# Side-chain replacements in a minibinder against CpcS/CpeS

The site on the Nostocales chromophore lyase CpcS/CpeS posed a problem of mixed chemistry. Its strands displayed aliphatic and aromatic side chains next to charged ones, so a binder had to cover greasy surface without leaving buried polar groups unpaired. Every structure and binding outcome described here was computed, not measured.

Target sequence: MNIEEFFELSAGKWFAHRTYTDLISKTSEEGKSELIIKSLPIDHPGVIQVCQKYQFDPKQATCSAKLYWDDITKLNQKKTGSMIIVLIPSTESPLLGKFLHQIPESNVSLHLPGSYKIGEDEALTLYVRVGNTYLEERLWFASPNLRMRVSVAKNAGGVSYTSFTSEIRMSDVTTK

Starting binder, 64 residues: MVYPSLILFLFDLLYYAAKGGDVDFTDEDIVEIFDRAASSSSSFLESLEEVAAEIAERKRARRR

Co-folded model of the target and the binder:
């Protein structure tokens, strides 16, 4: 599975259940969200804007998606958000590359591109380095309708934060 | 707030610590926030929030 196929399979609506743990304070929390992933064409204005912000040529992008989420942990305290992700493969291998991300309307300057790898096990690994902190997320499909995600924050002292998420594909009530 | 990605969660945490975007964090500010939080002995998330709030207030004071 290449990065394009991985994101094609990712498209749709998902129910996500997340457990996350602060390994320094040894506390854990749970949450639930609905996630919608929509493919964007490479010539979409938002894709071009993200590429220009990171100083990448939009023609180098192979695929892009817009993600929307709705936090449903507490039914009367819903929060929503969105982001755009753009994938730029390496010239040496389509299984490696950069990923660019932007939260719309954020004033926070995020010029810290990540890297991606697709392993022989067909899992996608995302990496972001922030100073001496390394953020890593590994995603794989247990089936076409079940995606798993494991996330860590690492530093010189070891792992400081982790999370585990199961994402279950939701049906459209109007059916295709 | 529960996010679909740890990466997204940590960066949006910084956005809220800057009081909904009244202060712009540079890439250098973000690196400082993460480096200081990583050396904390109490809590990674609490340290991220505390350092981000401190840097946000420092930047507001310079604008006054």
């Amino acid at each position: 599975m290449n990065i394009e196929e991985f994101f094609e399979l990712s498209a749709g609506k998902w129910f996500a259940h997340r457990t996350y743990t602060d390994l320094i304070s040894k506390t854990s929390e749970e949450g639930k969200s609905e996630l919608i992933i929509k493919s964007l064409p490479i010539d979409h204005p938002g894709v071009i804007q993200v590429c220009q912000k990171y100083q990448f040529d939009p023609k180098q992008a192979t695929c892009s998606a817009k993600l929307y989420w709705d936090d449903i942990t507490k039914l009367n305290q819903k929060k929503t958000g969105s982001m755009i992700i753009v994938l730029i493969p390496s010239t040496e291998s389509p299984l490696l590359g950069k990923f660019l991300h932007q939260i719309p309307e954020s004033n926070v300057s995020l010029h810290l591109p990540g890297s991606y790898k697709i392993g022989e096990d067909e899992a996608l690994t995302l990496y972001v380095r922030v100073g001496n902190t390394y953020l890593e997320e590994r995603l794989w499909f247990a089936s076409p309708n079940l995606r798993m995600r494991v996330s860590v924050a690492k530093n010189a002292g070891g792992v400081s934060y982790t999370s585990f998420t199961s994402e279950i594909r939701m049906s459209d009530v109007t059916t295709k | 707030m529960v996010y679909p990605s740890l990466i997204l969660f940590l960066f949006d945490l910084l956005y809220y610590a800057a009081k909904g975007g009244d202060v712009d964090f540079t890439d250098e500010d973000i690196v400082e926030i993460f480096d200081r939080a990583a050396s904390s002995s109490s809590s990674f998330l609490e340290s991220l929030e505390e350092v981000a709030a401190e840097i946000a207030e420092r930047k507001r004071a310079r604008r006054r």

Each mutant was made from the baseline, the best design up to that point, and was carried forward only where stated. Replaced residues belong to the binder, and their contact partners to the target.

1. p.Asp24Leu/p.Ser40Trp/p.Ser43Tyr changed three loop residues. Asp24 and Ser40 had grazed target Asn107 and Ile24, respectively, and Ser43 had hydrogen-bonded to Asp22. The model expected binding to fall sharply. It could not place the binder reliably, perhaps because these loops suited small polar residues better than bulky ones.

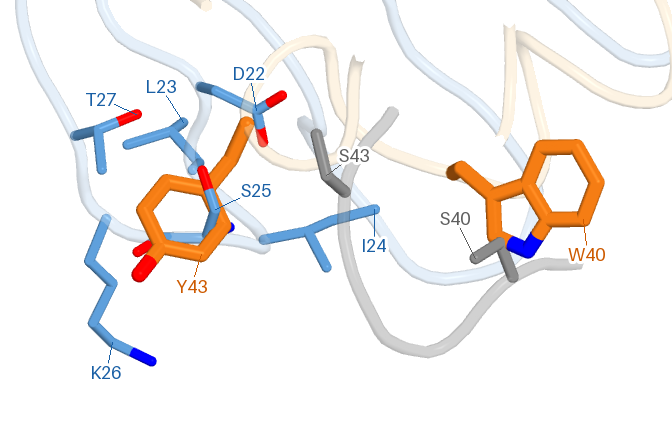
Binder p.Ser43Tyr/p.Ser40Trp is overlaid on the baseline pose near target Asp22 and Ile24, with old side chains gray, new ones orange and target residues blue. Dashes in these pictures mark polar contacts in a single prediction; the text goes by what most predictions agree on, which may be fewer bonds.

2. In p.Phe9Lys/p.Asp35Pro, Phe9 had rested against target Tyr161, and Asp35 had hydrogen-bonded to the Asn132 backbone. The pair was a large predicted loss. No dependable arrangement emerged. Proline may have distorted helix 2, or lysine may have served poorly in place of an aromatic contact.

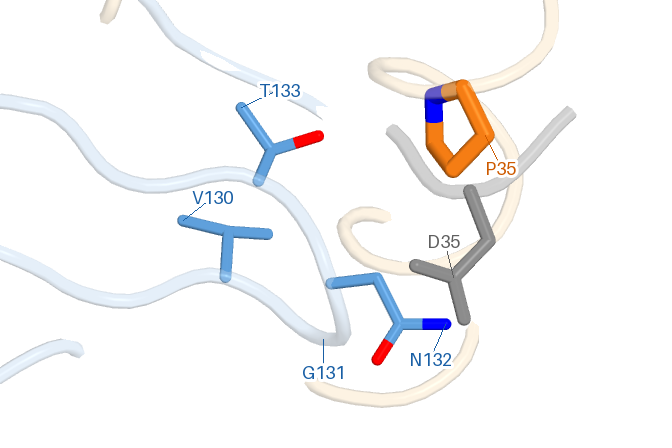
Binder p.Asp35Pro is shown beside target Gly131, Asn132 and Thr133.

3. p.Ser5Glu/p.Asp35Tyr replaced the partners of target Glu137 and the Asn132 backbone, respectively. It greatly reduced modelled binding. The binder's position became uncertain, and one plausible cause was repulsion between Glu5 and the target carboxylate that had hydrogen-bonded to serine.

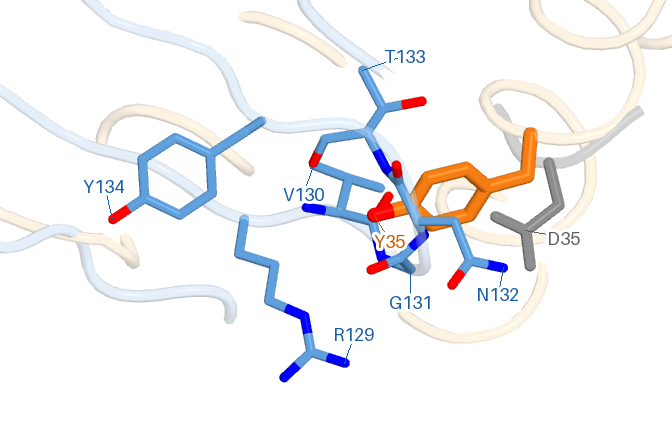
Binder p.Asp35Tyr is overlaid on the baseline pose near target Asn132 and Thr133.

4. In p.Phe25Leu/p.Phe34Gly, loop residue Phe25 had brushed target Val108 and Ser109, while Phe34 in helix 2 had covered Val130, Thr133 and Leu135. Binding was expected to rise, and this became the baseline. Leu25 met target Leu110, the Gly34 backbone hydrogen-bonded to Thr133, and binder Ser5 gained a bond to Arg149. Removing a ring may have let helix 2 settle closer, though neither replacement was tested alone.

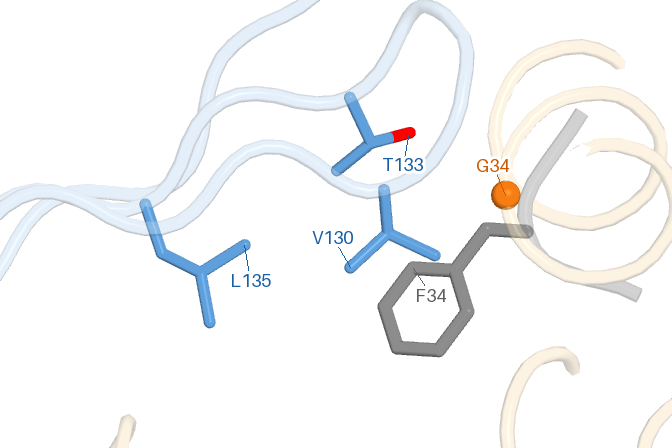
Binder p.Phe34Gly is shown with target Val130, Thr133 and Leu135.

5. In p.Met1Arg/p.Leu10Met/p.Leu14Phe, Met1 had touched target Arg18 and Tyr20, bonding to both through its backbone. In helix 1, Leu10 had contacted Val130 and Leu135, and Leu14 had contacted Leu110. The mutant was a large predicted loss. Met10 and Phe14 retained those partners, but Arg1 lay beside target Lys79 instead, suggesting a cost from like charges and lost hydrogen bonds.

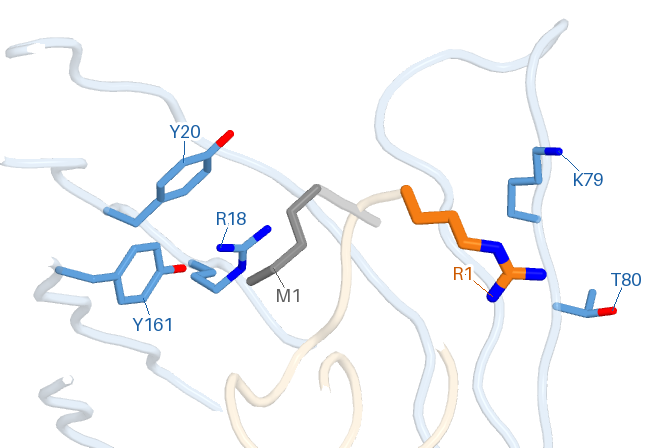
Binder p.Met1Arg is shown with target Arg18, Tyr20 and Lys79.

6. In p.Pro4Ala/p.Ser5His/p.Tyr15Leu, Pro4 had leaned on target Trp69, Ser5 had bonded to Glu137 and Arg149, and Tyr15 had bonded to His101 amid Met83, Ile103 and Leu110. Predicted binding dropped steeply. The complex could not be modelled with confidence, possibly because the N-terminal loop needed proline's rigidity or serine's small size.

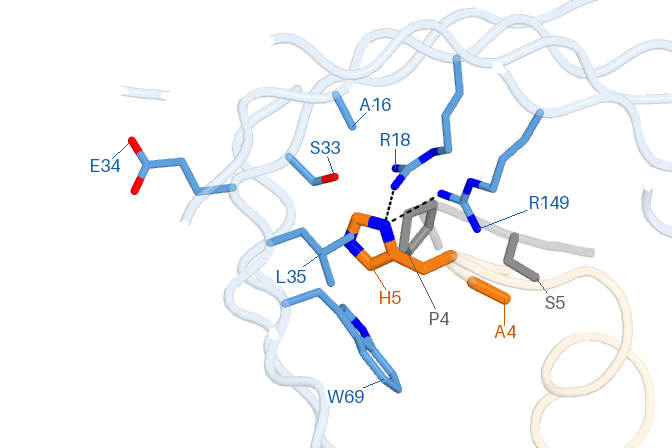
Binder p.Ser5His/p.Pro4Ala is shown with target Arg18, Trp69 and Arg149.

7. p.Met1Val/p.Ser5Gln/p.Leu45His altered Met1, by target Arg18 and Tyr20, and Ser5, by Glu137 and Arg149, along with Leu45, which had touched Tyr161 from helix 3. The model expected binding to fall a long way. It found no convincing placement. Glutamine may have crowded the serine site, and histidine made a hydrophobic contact more polar.

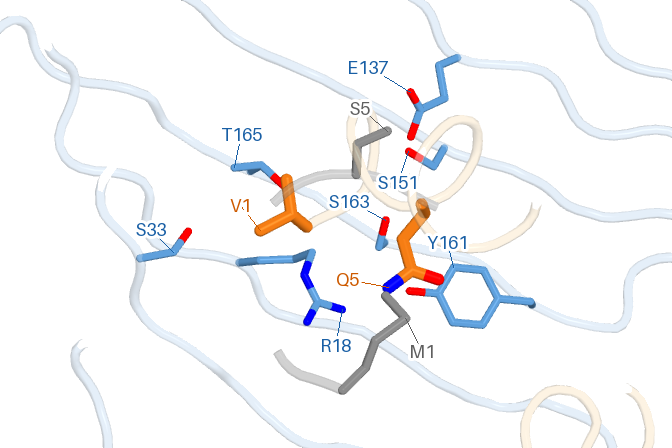
Binder p.Met1Val/p.Ser5Gln is overlaid on the baseline pose near target Arg18, Glu137 and Tyr161.

8. p.Asp35Asn/p.Ala37Val changed helix 2, where Asp35 had hydrogen-bonded to target Asn132 and Ala37 had lacked a steady partner. The pair was a predicted gain and became the baseline. Asn35 kept the bonds and nestled against Asn132, while Val37 only skimmed Thr133. Binder Ala38 gained contact with Asn132 and a backbone bond to Asn155, although Ser43 lost its bond to Asp22. A neutral amide may have tolerated close packing better than a carboxylate.

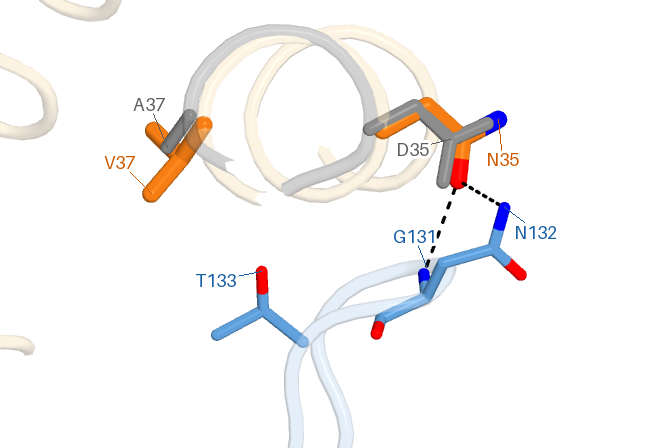
Binder p.Asp35Asn/p.Ala37Val is shown with target Gly131, Asn132 and Thr133.

9. In p.Asp12Ser/p.Val31Ile, Asp12 had touched target Trp69 from helix 1, and Val31 had touched Gly131 from helix 2. The pair did not appreciably alter predicted binding. Ser12 made only glancing contacts, Ile31 stayed on Gly131, and binder Ser5 lost its bond to Arg149. Aspartate therefore seemed dispensable at position 12.

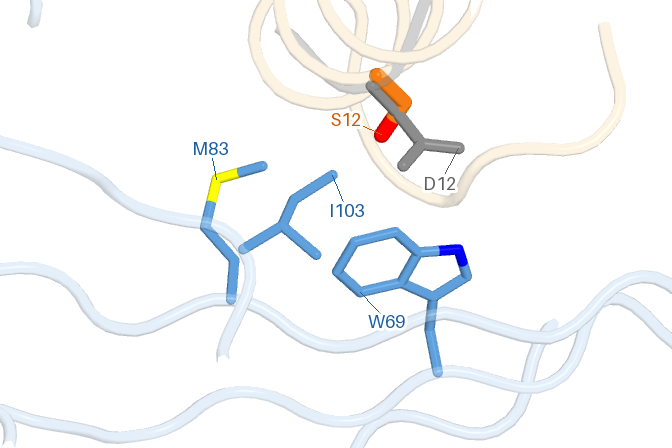
Binder p.Asp12Ser is shown with target Trp69, Met83 and Ile103.

10. p.Pro4Val/p.Leu25Ala replaced loop residues lying against target Trp69 and Leu110, respectively. Binding was expected to fall markedly. Val4 left Trp69 and made a backbone bond to Arg149, Ala25 moved to Val108, and binder Met1 lost its bonds to Arg18 and Tyr20. A looser N-terminus or reduced hydrophobic cover could have been responsible.

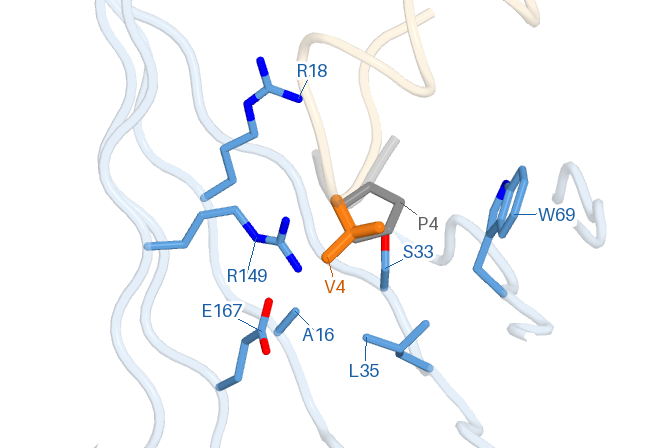
Binder p.Pro4Val is shown with target Arg18, Trp69 and Arg149.

11. In p.Val2Lys/p.Asp12Ala, Val2 had contacted target Asp71, and Asp12 had contacted Trp69. The mutant was roughly binding-neutral in the prediction. Lys2 lay against both Asp71 and Lys79, where attraction and repulsion may have cancelled, while Ala12 scarcely reached Met83 and Ile103.

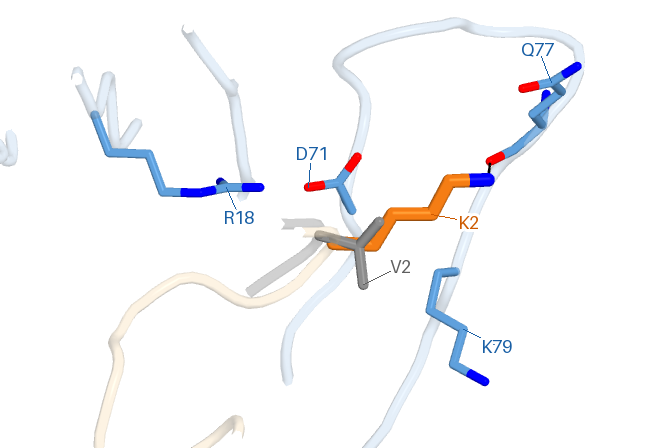
Binder p.Val2Lys is shown with target Asp71, Gln77 and Lys79.

12. In p.Tyr3Trp/p.Ile30Met, Tyr3 had rested on target Trp69, and Ile30 in helix 2 on Leu110 and Leu112. The pair strongly reduced computed binding. Trp3 stayed on Trp69, and Met30 exchanged Leu112 for Val130, which hardly explained the drop. Contacts lost at binder Ser5, Leu10 and Phe11 hinted at a wider disturbance.

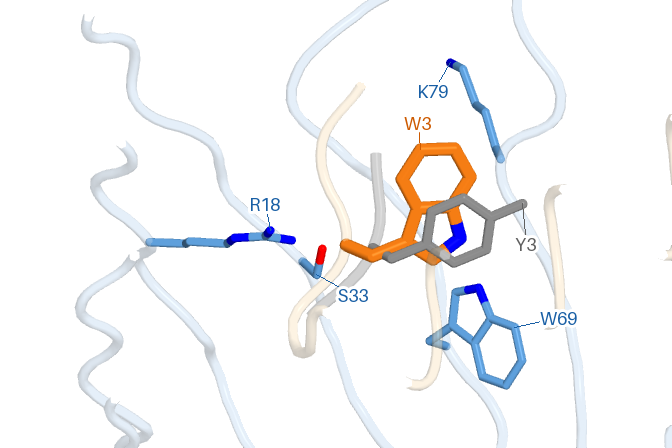
Binder p.Tyr3Trp is shown with target Arg18, Trp69 and Lys79.

13. In p.Ser5His/p.Leu14Ile/p.Tyr15Asp, Ser5 had bonded to target Glu137 and Arg149, Leu14 had touched Leu110, and Tyr15 had filled the patch around His101. The model expected binding to fall. His5 lost both bonds, Ile14 merely brushed Val108, and Asp15 bonded to Ser106 and the Asn107 backbone. Binder Met1 also lost its backbone bonds, so the new polar contacts apparently did not offset the N-terminal losses.

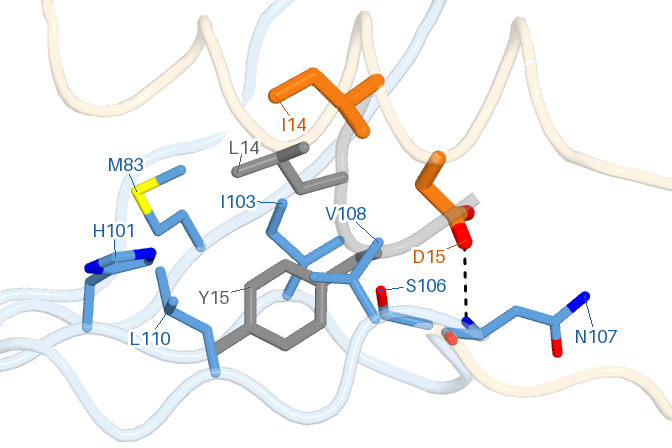
Binder p.Tyr15Asp/p.Leu14Ile is shown with target His101, Ser106, Asn107 and Leu110.

14. In p.Val2Lys/p.Tyr15Asp/p.Ile30Val, Val2 had touched target Asp71, Tyr15 had bonded to His101, and Ile30 had met Leu110 and Leu112. This was a predicted gain and became the baseline. Lys2 added hydrogen bonds to Gln77, Asp15 bonded to Ser106, and Val30 kept Leu112. New bonds to the target's loops may have helped, but Lys2 and Asp15 had each appeared in mutants that did not improve, so no single replacement earned the credit.

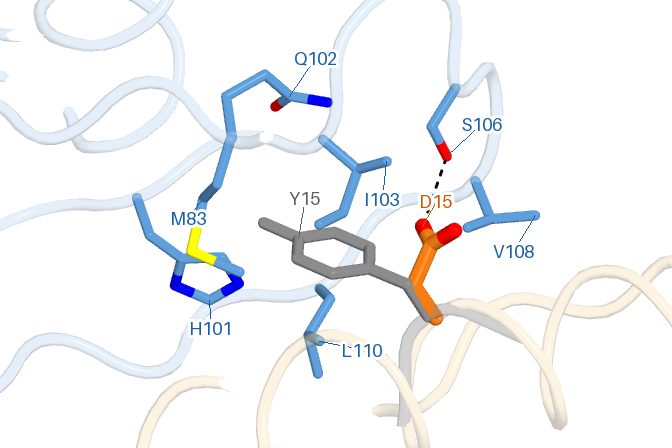
Binder p.Tyr15Asp is shown with target His101, Ile103 and Ser106.

15. In p.Ile7Pro/p.Leu45Phe, Ile7 had sat among target Phe99, Leu126, Val128 and Leu135, with a backbone bond to Glu137, and Leu45 had touched Tyr20 and Tyr161. The pair greatly reduced predicted binding. The binder shifted, bringing Pro7 to Leu67 and Arg149, while Phe45 stayed on Tyr161. Proline lacks a backbone NH and probably could preserve neither isoleucine's bond nor its packing.

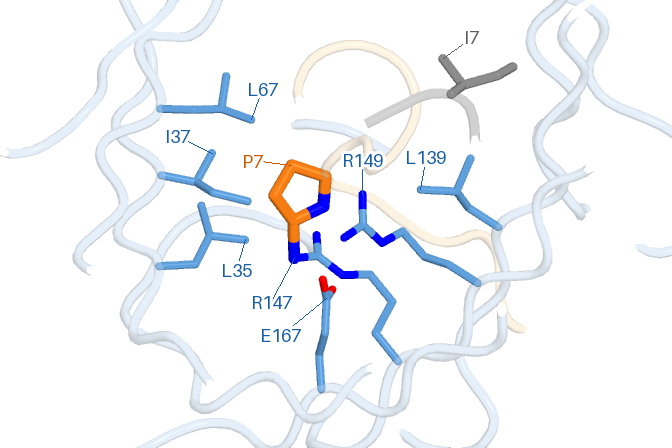
Binder p.Ile7Pro is shown near target Leu67 and Arg149, with the old binder overlaid on the new pose.

16. In p.Lys2Ile/p.Leu14His/p.Leu45Met, Lys2 had bonded to target Gln77, Leu14 had met Leu110, and Leu45 had met Tyr20 and Tyr161. Binding was expected to fall steeply. No trustworthy complex resulted, so the loss of lysine's bonds and the arrival of a polar ring beside Leu110 remained only possible causes.

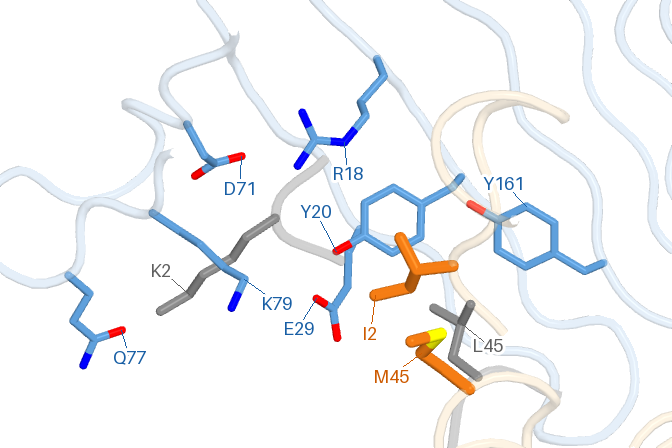
Binder p.Lys2Ile/p.Leu45Met is overlaid on the baseline pose near target Asp71, Gln77 and Tyr161.

17. p.Ile7Glu/p.Asp12Ile/p.Leu45Gly replaced residues facing the target's Leu126 and Val128 cluster, Trp69 and Tyr161, respectively. It was a large predicted loss. The binder's placement was unresolved. Glu7 would probably have buried a charge near target Glu137, and Gly45 offered no side chain for packing.

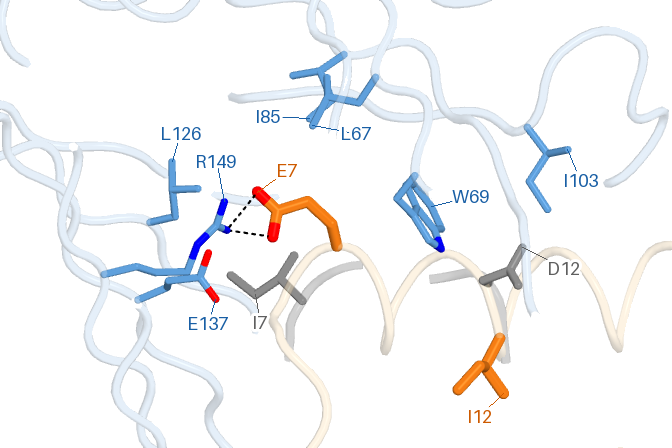
Binder p.Ile7Glu/p.Asp12Ile is shown with target Trp69, Leu126 and Glu137.

18. In p.Leu8Ile/p.Leu10Phe/p.Val31Ile, Leu8 had contacted target Leu67, Trp69 and Met83, Leu10 had contacted Val128, Val130 and Leu135, and Val31 had touched Gly131. The mutant boosted predicted binding and became the baseline. Ile8 kept Trp69 and Met83, Phe10 kept Val130 and Leu135, and Ile31 reached Leu112. Binder Pro4 gained a backbone bond to Arg149. A better hydrophobic fit was plausible, but the individual contributions were not separated.

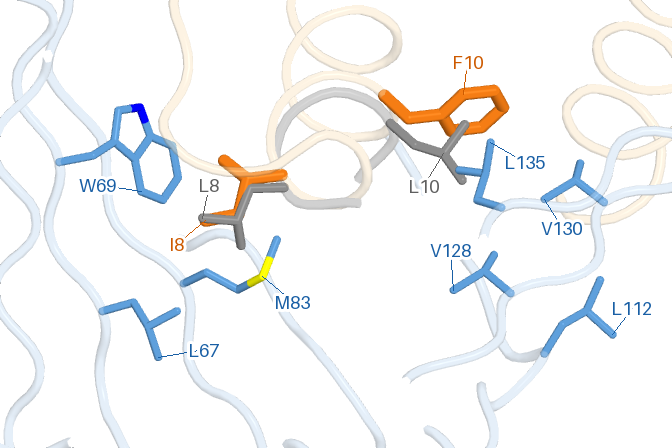
Binder p.Leu10Phe/p.Leu8Ile is shown with target Trp69, Met83, Val130 and Leu135.

Mutant 18 was the best design overall and was predicted to bind far better than the start. It carried p.Val2Lys/p.Leu8Ile/p.Leu10Phe/p.Tyr15Asp/p.Phe25Leu/p.Ile30Val/p.Val31Ile/p.Phe34Gly/p.Asp35Asn/p.Ala37Val.

Final sequence: MKYPSLIIFFFDLLDYAAKGGDVDLTDEDVIEIGNRVASSSSSFLESLEEVAAEIAERKRARRR

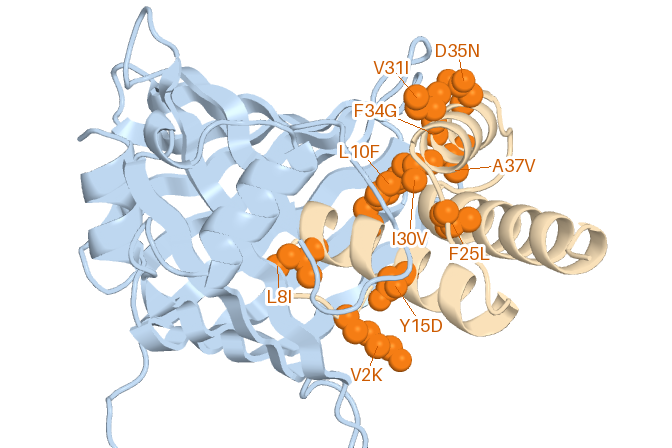
The final complex is shown with the target pale blue, the binder pale orange and side chains that differ from the start as orange spheres.

Although replacements were always tested in groups, the predictions favored a consistent pattern. In the binder's N-terminal loop, they favored Met1 by target Arg18 and Tyr20, the Tyr3 and Pro4 rings on Trp69, and a small hydroxyl at Ser5 for Glu137. Helix 1 supplied the hydrophobic core: Leu6, Ile7, Phe10 and Phe11 covered the strands around target Val128 and Leu135, and Ile8 met Trp69 and Met83.

Further out, the predictions favored aliphatic residues at binder positions 25, 30 and 31 along target Val108 to Leu112, glycine at 34 by Thr133, and leucine at 45 on Tyr161. Binder Asp15 and Asn35 provided hydrogen bonds to target Ser106 and Asn132. The disfavored mutants included those with arginine at position 1, loss of Pro4, a larger residue at 5, a charge at 7, proline at 7 or 35, or bulky aromatics at 40 and 43.